# Side-chain replacements in an antibody Fv against an anti-sigma factor antagonist

Target, an anti-sigma factor antagonist from Bacillota: MGFRKEIIEREGKPPIINLYGELDIYATQDFKNDSIELLKSSQDDLYLDFTNLDYIDSTGLGALISILKESQEIGKNIYLIEVNDRIRKLFKITQLEDMFKFIGEIDE

Starting antibody Fv: VH: EVKLQQSGAELARPGTSVKLSCKASGYDYSFELFQWIKQRPGQGLEWIGAVLPLNGKARFSQKFKGKATLTADKSSSTAYMQLSSLSSEDSAVYFCARFGLLPNKYGIVGLAYWGQGTSVTVSA VL: DIVMTQSQKFMSTSIGDRVSITCKASQNIDDYLAWYQQKPGQSPKLLIYSASNRYTGVPDRFIGSESGTDFTLTISNMQSEDLADYFCQQLDDTPLAFGAGTKLELK

The predicted pose of the binder on its target:
Amino acid sequence: MGFRKEIIEREGKPPIINLYGELDIYATQDFKNDSIELLKSSQDDLYLDFTNLDYIDSTGLGALISILKESQEIGKNIYLIEVNDRIRKLFKITQLEDMFKFIGEIDE
Amino acid sequence: EVKLQQSGAELARPGTSVKLSCKASGYDYSFELFQWIKQRPGQGLEWIGAVLPLNGKARFSQKFKGKATLTADKSSSTAYMQLSSLSSEDSAVYFCARFGLLPNKYGIVGLAYWGQGTSVTVSA
Amino acid sequence: DIVMTQSQKFMSTSIGDRVSITCKASQNIDDYLAWYQQKPGQSPKLLIYSASNRYTGVPDRFIGSESGTDFTLTISNMQSEDLADYFCQQLDDTPLAFGAGTKLELK
């Protein structure tokens, strides 16, 4: 199973990207570029929903770091929703956990 | 492919300091965690700590706090370890290492990339 | 801190034998365990990750398994090039401790 994403733009609310499958070398460039474009075009923070994301490797982490750097330059926050324990462990062991904001559910 | 090139052997006197380096080459190293491991002659592997070049933050085994200082230069993809107040206990080979990249379903692959090691000899 | 215990410092074996090297974690570490091979004068080489998965290029005779906090590296048909030191490492929490190592020797 490959990777896919679903962009949810909401009137007056931060956009959400729903992530599905496996975020690896084959998917990271498009994910990064689309996320950064959404950050720049939106007036709000960005939410990435990990509920259905099964796997992320170091290239996927690299894409998230690039998105984070862009968000900091324009004064926005990146929130990671429902990151499962196995993926969360990857953030922890690579020392990236403190660089991202983890939440269990999005504000309405 | 990731390659880790470590600095050359060090001969030092007790009470002095040495600074070891580890340079990564290959694809996109600015985001990867550098780890340092000690091995005394005929002994096992000891995890010293790790430093993330992106934010310059390090974590250490309690045994090495105060002994080792870990820094990194993101622009050159180089990590450094300074060992202070050297004693004979610090004579060892020091490795740098990084986690592997594997396009599969498992996110943590262990230390797939190792430098060649740097020998430190502390002699009275 | 998580302690990894390799109770056998040395193991004697013969070419062609099945040999098992054990490693015990001081607490539950799930499958966050790696095995390494190290020959004299060389850097360690990754053999097994996530307790049971062979890294790229590792022969099929190297088999990792787990039961609770007990982890085993089995070499099913020991070859002369397998004479080396073997280390486990936990990857669950810092410090990312190694076991003390097990040296395989010929009988």
């Amino acid at each position: 199973m490959g990777f896919r994403k679903e962009i949810i733009e909401r009137e007056g609310k931060p956009p959400i990207i729903n992530l599905y499958g496996e975020l690896d070398i084959y998917a990271t460039q498009d994910f990064k570029n689309d996320s950064i474009e959404l950050l720049k075009s939106s007036q709000d923070d960005l939410y990435l929903d990990f509920t259905n994301l099964d796997y992320i490797d170091s290239t996927g982490l690299g894409a998230l770091i690039s998105i984070l750097k862009e968000s900091q330059e324009i004064g926005k926050n990146i929130y990671l929703i429902e990151v499962n324990d196995r993926i969360r462990k990857l953030f922890k062991i690579t020392q990236l956990e403190d660089m991202f904001k983890f939440i269990g559910e999005i504000d309405e | 492919e990731v390659k880790l090139q470590q600095s050359g052997a060090e001969l030092a006197r007790p009470g002095t300091s040495v600074k070891l380096s580890c340079k990564a080459s290959g694809y996109d190293y600015s985001f990867e965690l550098f780890q340092w491991i000690k091995q005394r002659p005929g002994q096992g592997l000891e995890w010293i700590g790790a430093v993330l070049p992106l934010n310059g933050k390090a974590r250490f085994s309690q045994k090495f706090k105060g002994k080792a200082t870990l820094t990194a230069d993101k622009s050159s993809s180089t990590a450094y370890m300074q060992l202070s107040s050297l004693s004979s206990e610090d004579s060892a080979v020091y490795f740098c290492a990084r986690f592997g990249l594997l396009p599969n379903k498992y996110g943590i692959v262990g230390l797939a990339y190792w430098g060649q090691g740097t020998s430190v000899t502390v002699s009275a | 801190d998580i302690v990894m215990t390799q109770s056998q410092k040395f193991m004697s074996t013969s070419i062609g034998d099945r040999v098992s090297i054990t490693c015990k974690a001081s607490q539950n570490i799930d499958d966050y365990l790696a095995w390494y091979q190290q020959k004299p004068g060389q850097s360690p080489k990754l053999l097994i990750y996530s307790a049971s998965n062979r890294y790229t290029g590792v022969p099929d005779r190297f088999i990792g398994s787990e039961s609770g906090t007990d982890f085993t590296l089995t070499i099913s048909n020991m070859q002369s090039e397998d004479l080396a030191d073997y280390f486990c490492q936990q990857l669950d929490d810092t410090p990312l401790a190694f076991g003390a190592g097990t040296k395989l020797e010929l009988k």

All structures were computed, and each change in binding reflects a prediction model's assessment of the interface rather than a measurement. Numbering is sequential along each chain.

## The binding site

The heavy chain covered a largely hydrophobic target surface including Ile65, Leu90, Ile93, Leu96 and Met99, and reached the loop residues Tyr55 and Gln95. Light-chain aspartates paired with target Arg86, Lys89 and Lys92. Each candidate was compared with the parent sequence, the best design up to that point.

## The basic edge and hydrophobic centre

The first candidate carried light-chain D31Y/Y32S/L96M. Asp31 had formed a salt bridge with target Arg86, Tyr32 had rested against target Arg86 and Lys89, and Leu96 against target Ile93. Predicted binding was essentially unchanged, and the parent sequence stayed. The methionine still met target Ile93, while the other replacements made no stable contact. New heavy-chain contacts with target Ile25, Ser58 and Met99 may have compensated.

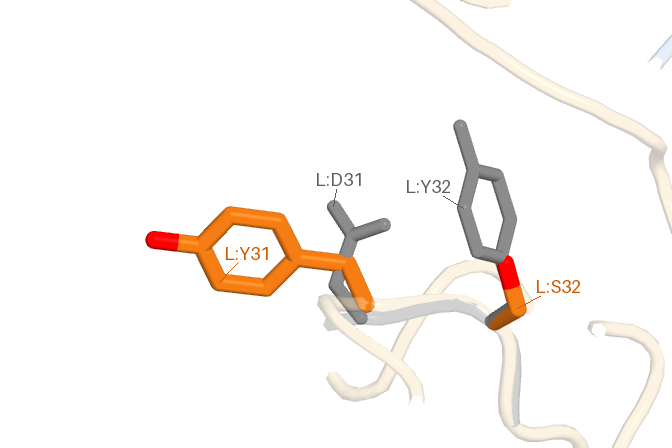
Light-chain D31Y/Y32S, with the old binder overlaid on the new pose and old side chains gray, new ones orange and no target residue (blue in other close-ups) near enough to draw. The close-ups each come from a single predicted structure, whose polar contacts are dashed; only those that persist from model to model count as bonds in the text.

Heavy-chain K105G removed a lysine that grazed target Tyr55, alongside light-chain Y32N beside target Arg86 and Lys89. The result was a predicted loss. The asparagine made no lasting contact, and the salt bridge to target Arg86 disappeared. Similar losses had just been tolerated, so the glycine may have contributed by loosening CDR-H3.

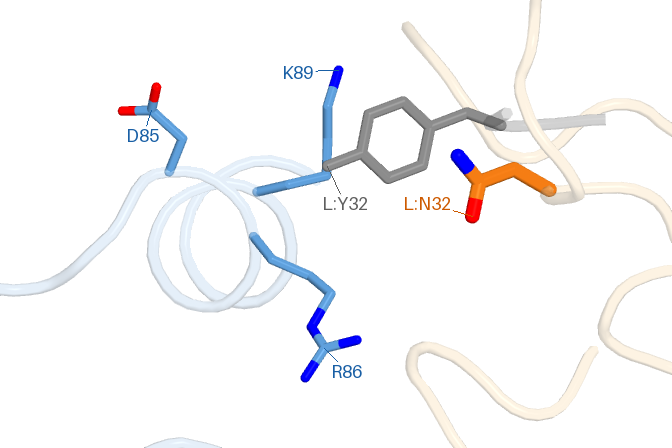
Light-chain Y32N near target Asp85, Arg86 and Lys89.

Heavy-chain L54I/F99N altered a leucine lying against target Ile65 and Met99 and a phenylalanine against target Ile93 and Thr94. This candidate was less likely to bind, by the model. The isoleucine kept its partners and added target Lys69, but the asparagine only brushed target Ile93. Losing the aromatic cover over this hydrophobic spot was the likelier cost.

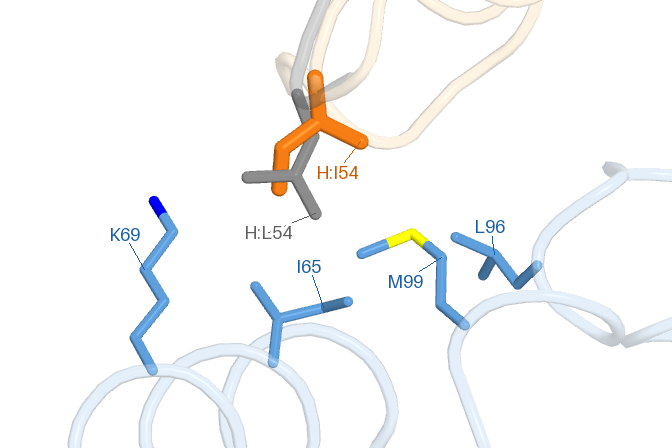
Heavy-chain L54I with target Ile65, Lys69, Leu96 and Met99.

Light-chain Y32T/L96W replaced the tyrosine beside target Arg86 and Lys89 and the leucine on target Ile93. A large predicted loss followed, with no reliable pose from which to read contacts. Tryptophan may have been too bulky where leucine and methionine had fitted.

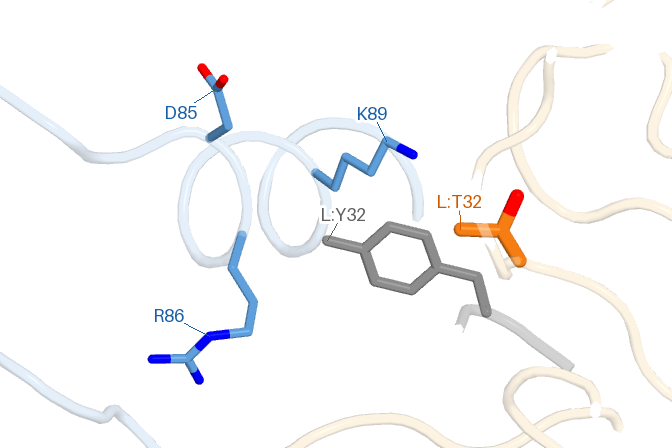
Light-chain Y32T near target Asp85, Arg86 and Lys89.

In heavy-chain F31M/F99S/L102K, Phe31 had covered target Gly62 and Ile65, Phe99 had covered target Ile93 and Thr94, and Leu102 had skimmed target Asp57. By the model, the candidate was far less likely to bind. Its placement was uncertain, but removing both rings plausibly stripped away too much hydrophobic packing.

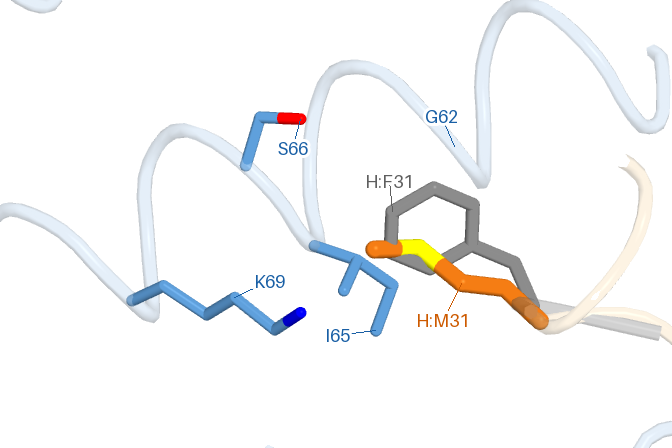
Heavy-chain F31M near target Gly62, Ile65, Ser66 and Lys69.

Heavy-chain A50R/P103E changed residues at the margins of target Gln95 and of target Tyr55 and Asp57, respectively, together with light-chain Y32R. The predicted loss was large, and the model found no dependable pose. Repulsion was one possibility: the glutamate was introduced near target Asp57, and the light-chain arginine near target Arg86 and Lys89.

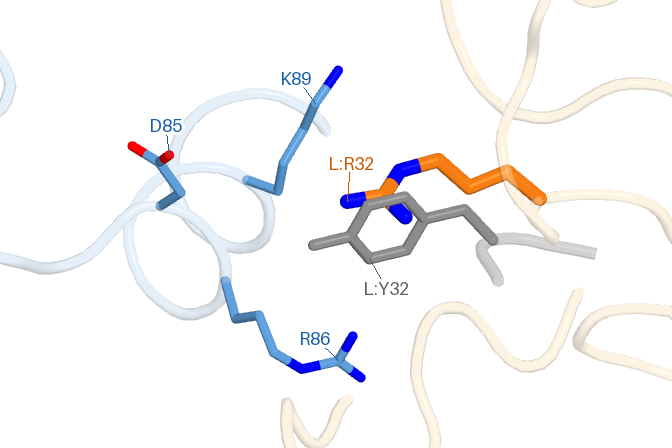
Light-chain Y32R near target Asp85, Arg86 and Lys89.

Heavy-chain L54I/N104V came with light-chain L91V. The old residues had, respectively, contacted target Ile65 and Met99, hydrogen-bonded through the backbone to target Tyr55, and grazed target Ile93. The candidate was about as likely to bind, by the model, and was not kept. The isoleucine retained only target Met99. The bond to target Tyr55 survived, as a backbone bond can when a side chain changes.

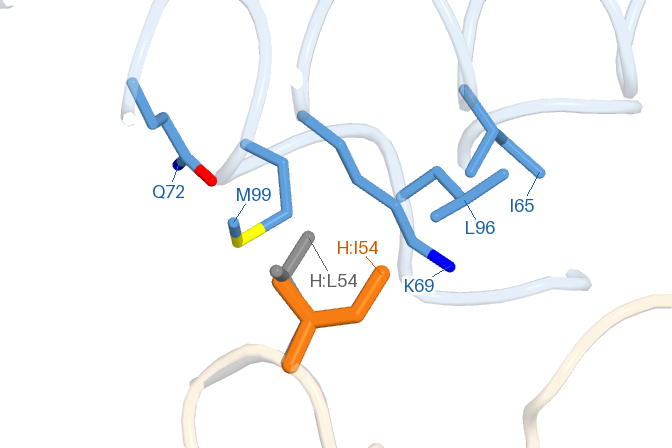
Heavy-chain L54I with target Ile65, Lys69, Gln72, Leu96 and Met99, the old binder overlaid on the new pose.

## The target's Gln95 loop and adjoining helix

Heavy-chain L33N/K57D replaced a leucine lying on target Thr94 and Gln95 and a lysine just reaching target Gln95. This gave a predicted gain and became the parent sequence. The asparagine kept the packing and hydrogen-bonded to target Gln95 and the backbone of target Ile93. The aspartate also bonded to target Gln95, although it sat near the like-charged target Asp98. Together they probably satisfied polar groups that the old residues had left unpaired.

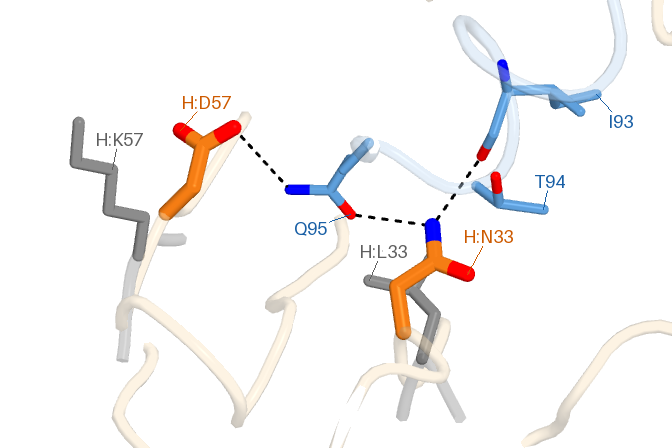
Heavy-chain L33N/K57D with target Ile93, Thr94 and Gln95.

Next came heavy-chain A58T/N104G/V109F. Ala58 had lightly touched target Gln95, Asn104 had grazed target Asp24, and Val109 had lacked a stable partner. The candidate was more likely to bind, by the model, and was carried forward. The phenylalanine lay across target Arg86, Lys89, Leu90 and Ile93, partly taking over from heavy-chain Ile108. The glycine formed a backbone hydrogen bond with target Asp57, and the threonine remained peripheral. The ring seemed well suited to this hydrophobic patch, though its contribution was not isolated.

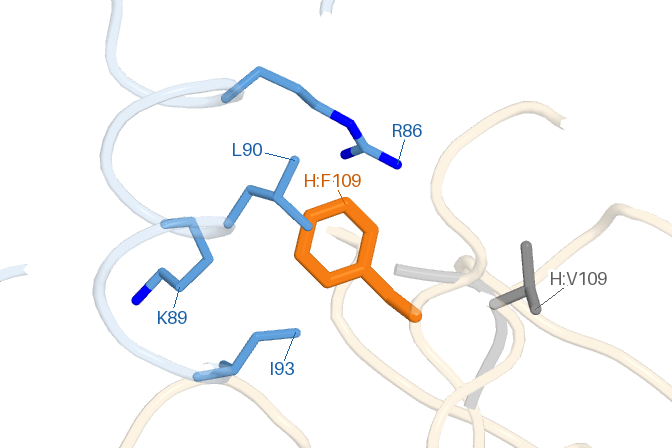
Heavy-chain V109F with target Arg86, Lys89, Leu90 and Ile93, the old binder overlaid on the new pose.

Heavy-chain N33I replaced the asparagine bonded to target Ile93 and Gln95, while light-chain Y32H replaced a tyrosine now contacting only target Lys89. A predicted loss resulted. The histidine kept that contact, but the isoleucine merely rested on target Gln95. The missing hydrogen bonds were the probable cause, consistent with the earlier move away from leucine.

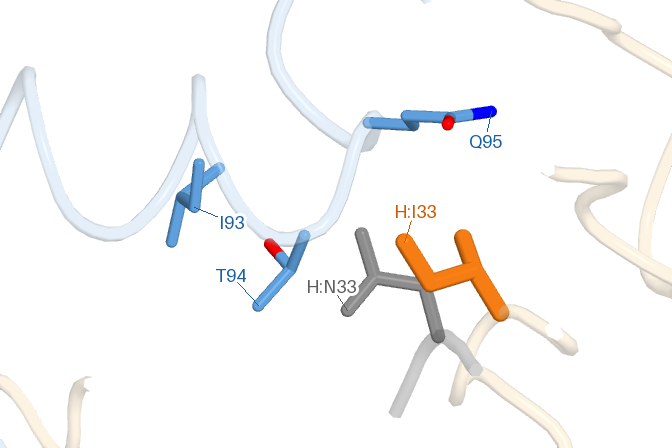
Heavy-chain N33I with target Ile93, Thr94 and Gln95.

Heavy-chain L52N/L54I changed the leucines on target Gln95 and on target Ile65 and Met99, respectively. By the model, this candidate was less likely to bind. The asparagine traded its packing for a hydrogen bond to the backbone of target Thr94, and the isoleucine lost target Ile65. Since L54I had been tolerated in another combination, the new bond may have been poor compensation for heavy-chain Leu52.

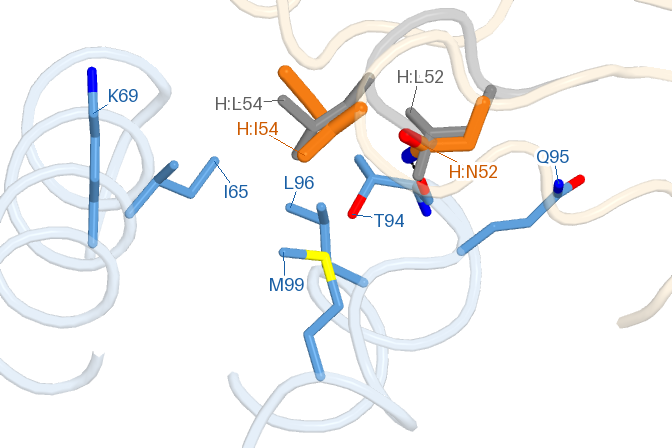
Heavy-chain L52N/L54I with target Ile65, Lys69, Thr94, Gln95, Leu96 and Met99.

## CDR-H3 and the surface around target Ser58

Heavy-chain Y106I replaced a tyrosine that lay against target Tyr55 and shared a backbone hydrogen bond with it. There was no clear predicted gain or loss, and the parent sequence stood. The isoleucine kept the packing without the bond, suggesting that a nonaromatic hydrophobic side chain sufficed.

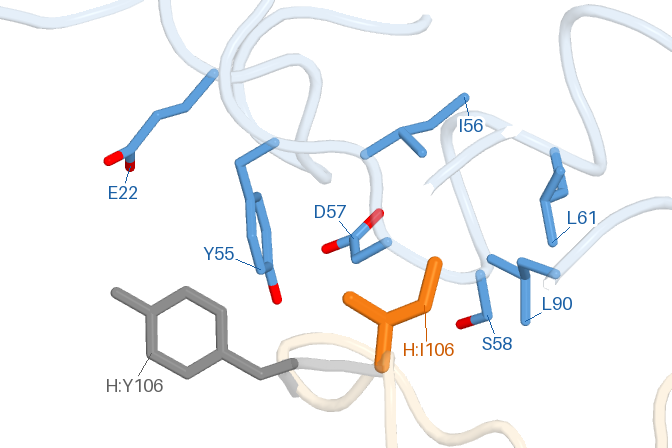
Heavy-chain Y106I with target Glu22, Tyr55, Ile56, Asp57, Ser58, Leu61 and Leu90.

In heavy-chain D57Q/T58S/L101Y, Asp57 had made a backbone hydrogen bond with target Gln95, which Thr58 grazed. Leu101 had bonded to target Ser58 and contacted target Leu90. The outcome was a predicted loss. The glutamine and serine preserved the old contacts, but the tyrosine only skimmed the target, and heavy-chain Phe31 left target Gly62 and Ile65. The larger ring may have disturbed neighbouring packing.

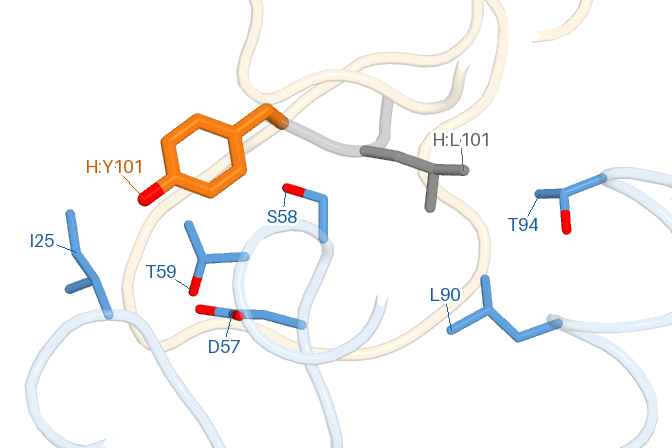
Heavy-chain L101Y near target Ile25, Asp57, Ser58, Thr59, Leu90 and Thr94.

Heavy-chain N55Q/L102S altered residues in faint contact with target Met99 and Ser58, respectively, and was combined with light-chain Y32H at target Lys89. The model rated this candidate much less likely to bind. The glutamine settled against target Met99, the serine stayed marginal and the histidine kept its partner. Heavy-chain Leu101 lost target Ser58 and Leu90, but it had also done so with Y106I, so the contacts did not explain the size of the drop.

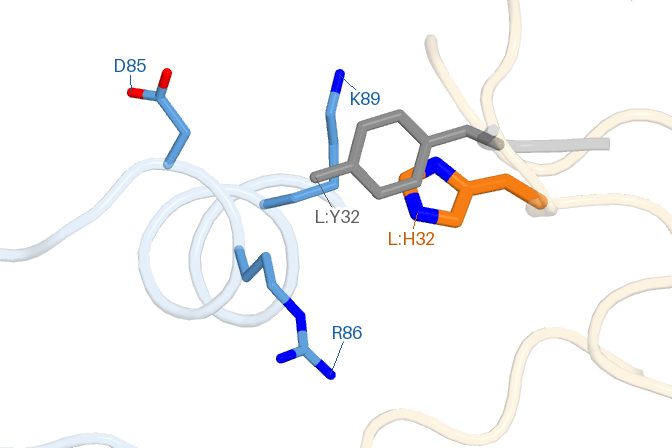
Light-chain Y32H with target Asp85, Arg86 and Lys89.

Heavy-chain G107I added a side chain where glycine had scarcely reached target Tyr55. It produced a predicted gain and was kept. The isoleucine made a backbone hydrogen bond with target Tyr55 and nestled against target Asp57, Ser58, Leu61 and Leu90. As the only replacement, it accounted for the gain, probably by filling a vacant hydrophobic recess.

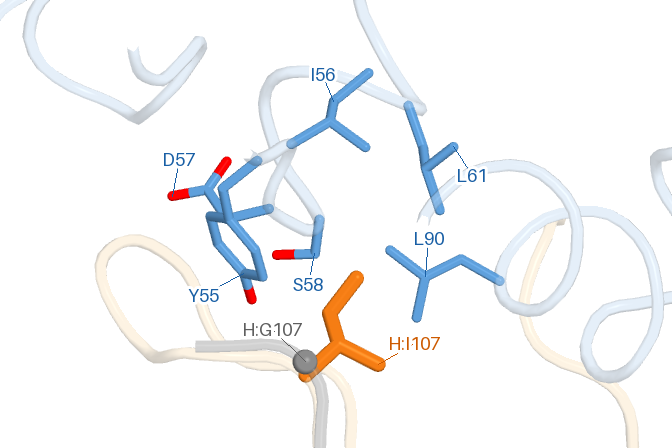
Heavy-chain G107I with target Tyr55, Ile56, Asp57, Ser58, Leu61 and Leu90.

## What the target wants from a binder

The best design carried heavy-chain L33N/K57D/A58T/N104G/G107I/V109F and the original light chain. By the model, it was far more likely to bind than the starting Fv, with a confidently predicted interface.

Final sequence: VH: EVKLQQSGAELARPGTSVKLSCKASGYDYSFENFQWIKQRPGQGLEWIGAVLPLNGDTRFSQKFKGKATLTADKSSSTAYMQLSSLSSEDSAVYFCARFGLLPGKYIIFGLAYWGQGTSVTVSA VL: DIVMTQSQKFMSTSIGDRVSITCKASQNIDDYLAWYQQKPGQSPKLLIYSASNRYTGVPDRFIGSESGTDFTLTISNMQSEDLADYFCQQLDDTPLAFGAGTKLELK

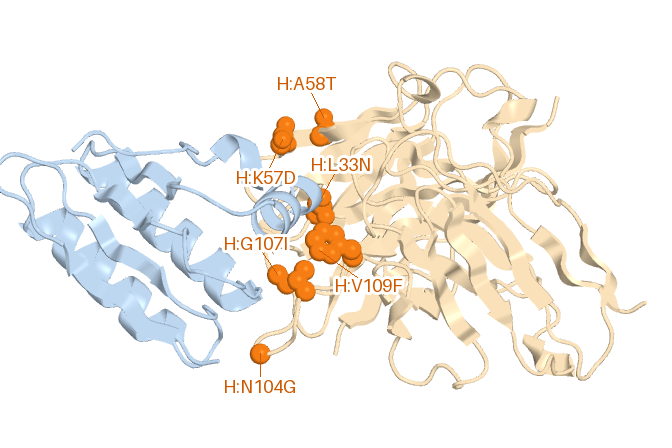
The final complex, with the target pale blue, the binder pale orange and side chains differing from the start as orange spheres.

The predictions favored hydrophobic filling at the centre of the site: heavy-chain Ile107 against target Leu61 and Leu90, Phe109 across target Leu90 and Ile93, Phe99 on target Ile93, and Phe31 over target Gly62 and Ile65. Around target Gln95 they favored hydrogen bonds from heavy-chain Asn33 and Asp57, backed by packing from heavy-chain Leu52. At the rim, light-chain aspartates 31, 92 and 93 complemented target Arg86, Lys89 and Lys92, and heavy-chain Arg59 paired with target Asp98. Heavy-chain position 106 accepted tyrosine or isoleucine.

The model disfavored candidates with small polar residues at heavy-chain 99, aliphatic residues at heavy-chain 33, bulky aromatics at heavy-chain 101 or light-chain 96, or new charges facing like charges on the target. These cautions remain inferences, because each came from replacements made in combination.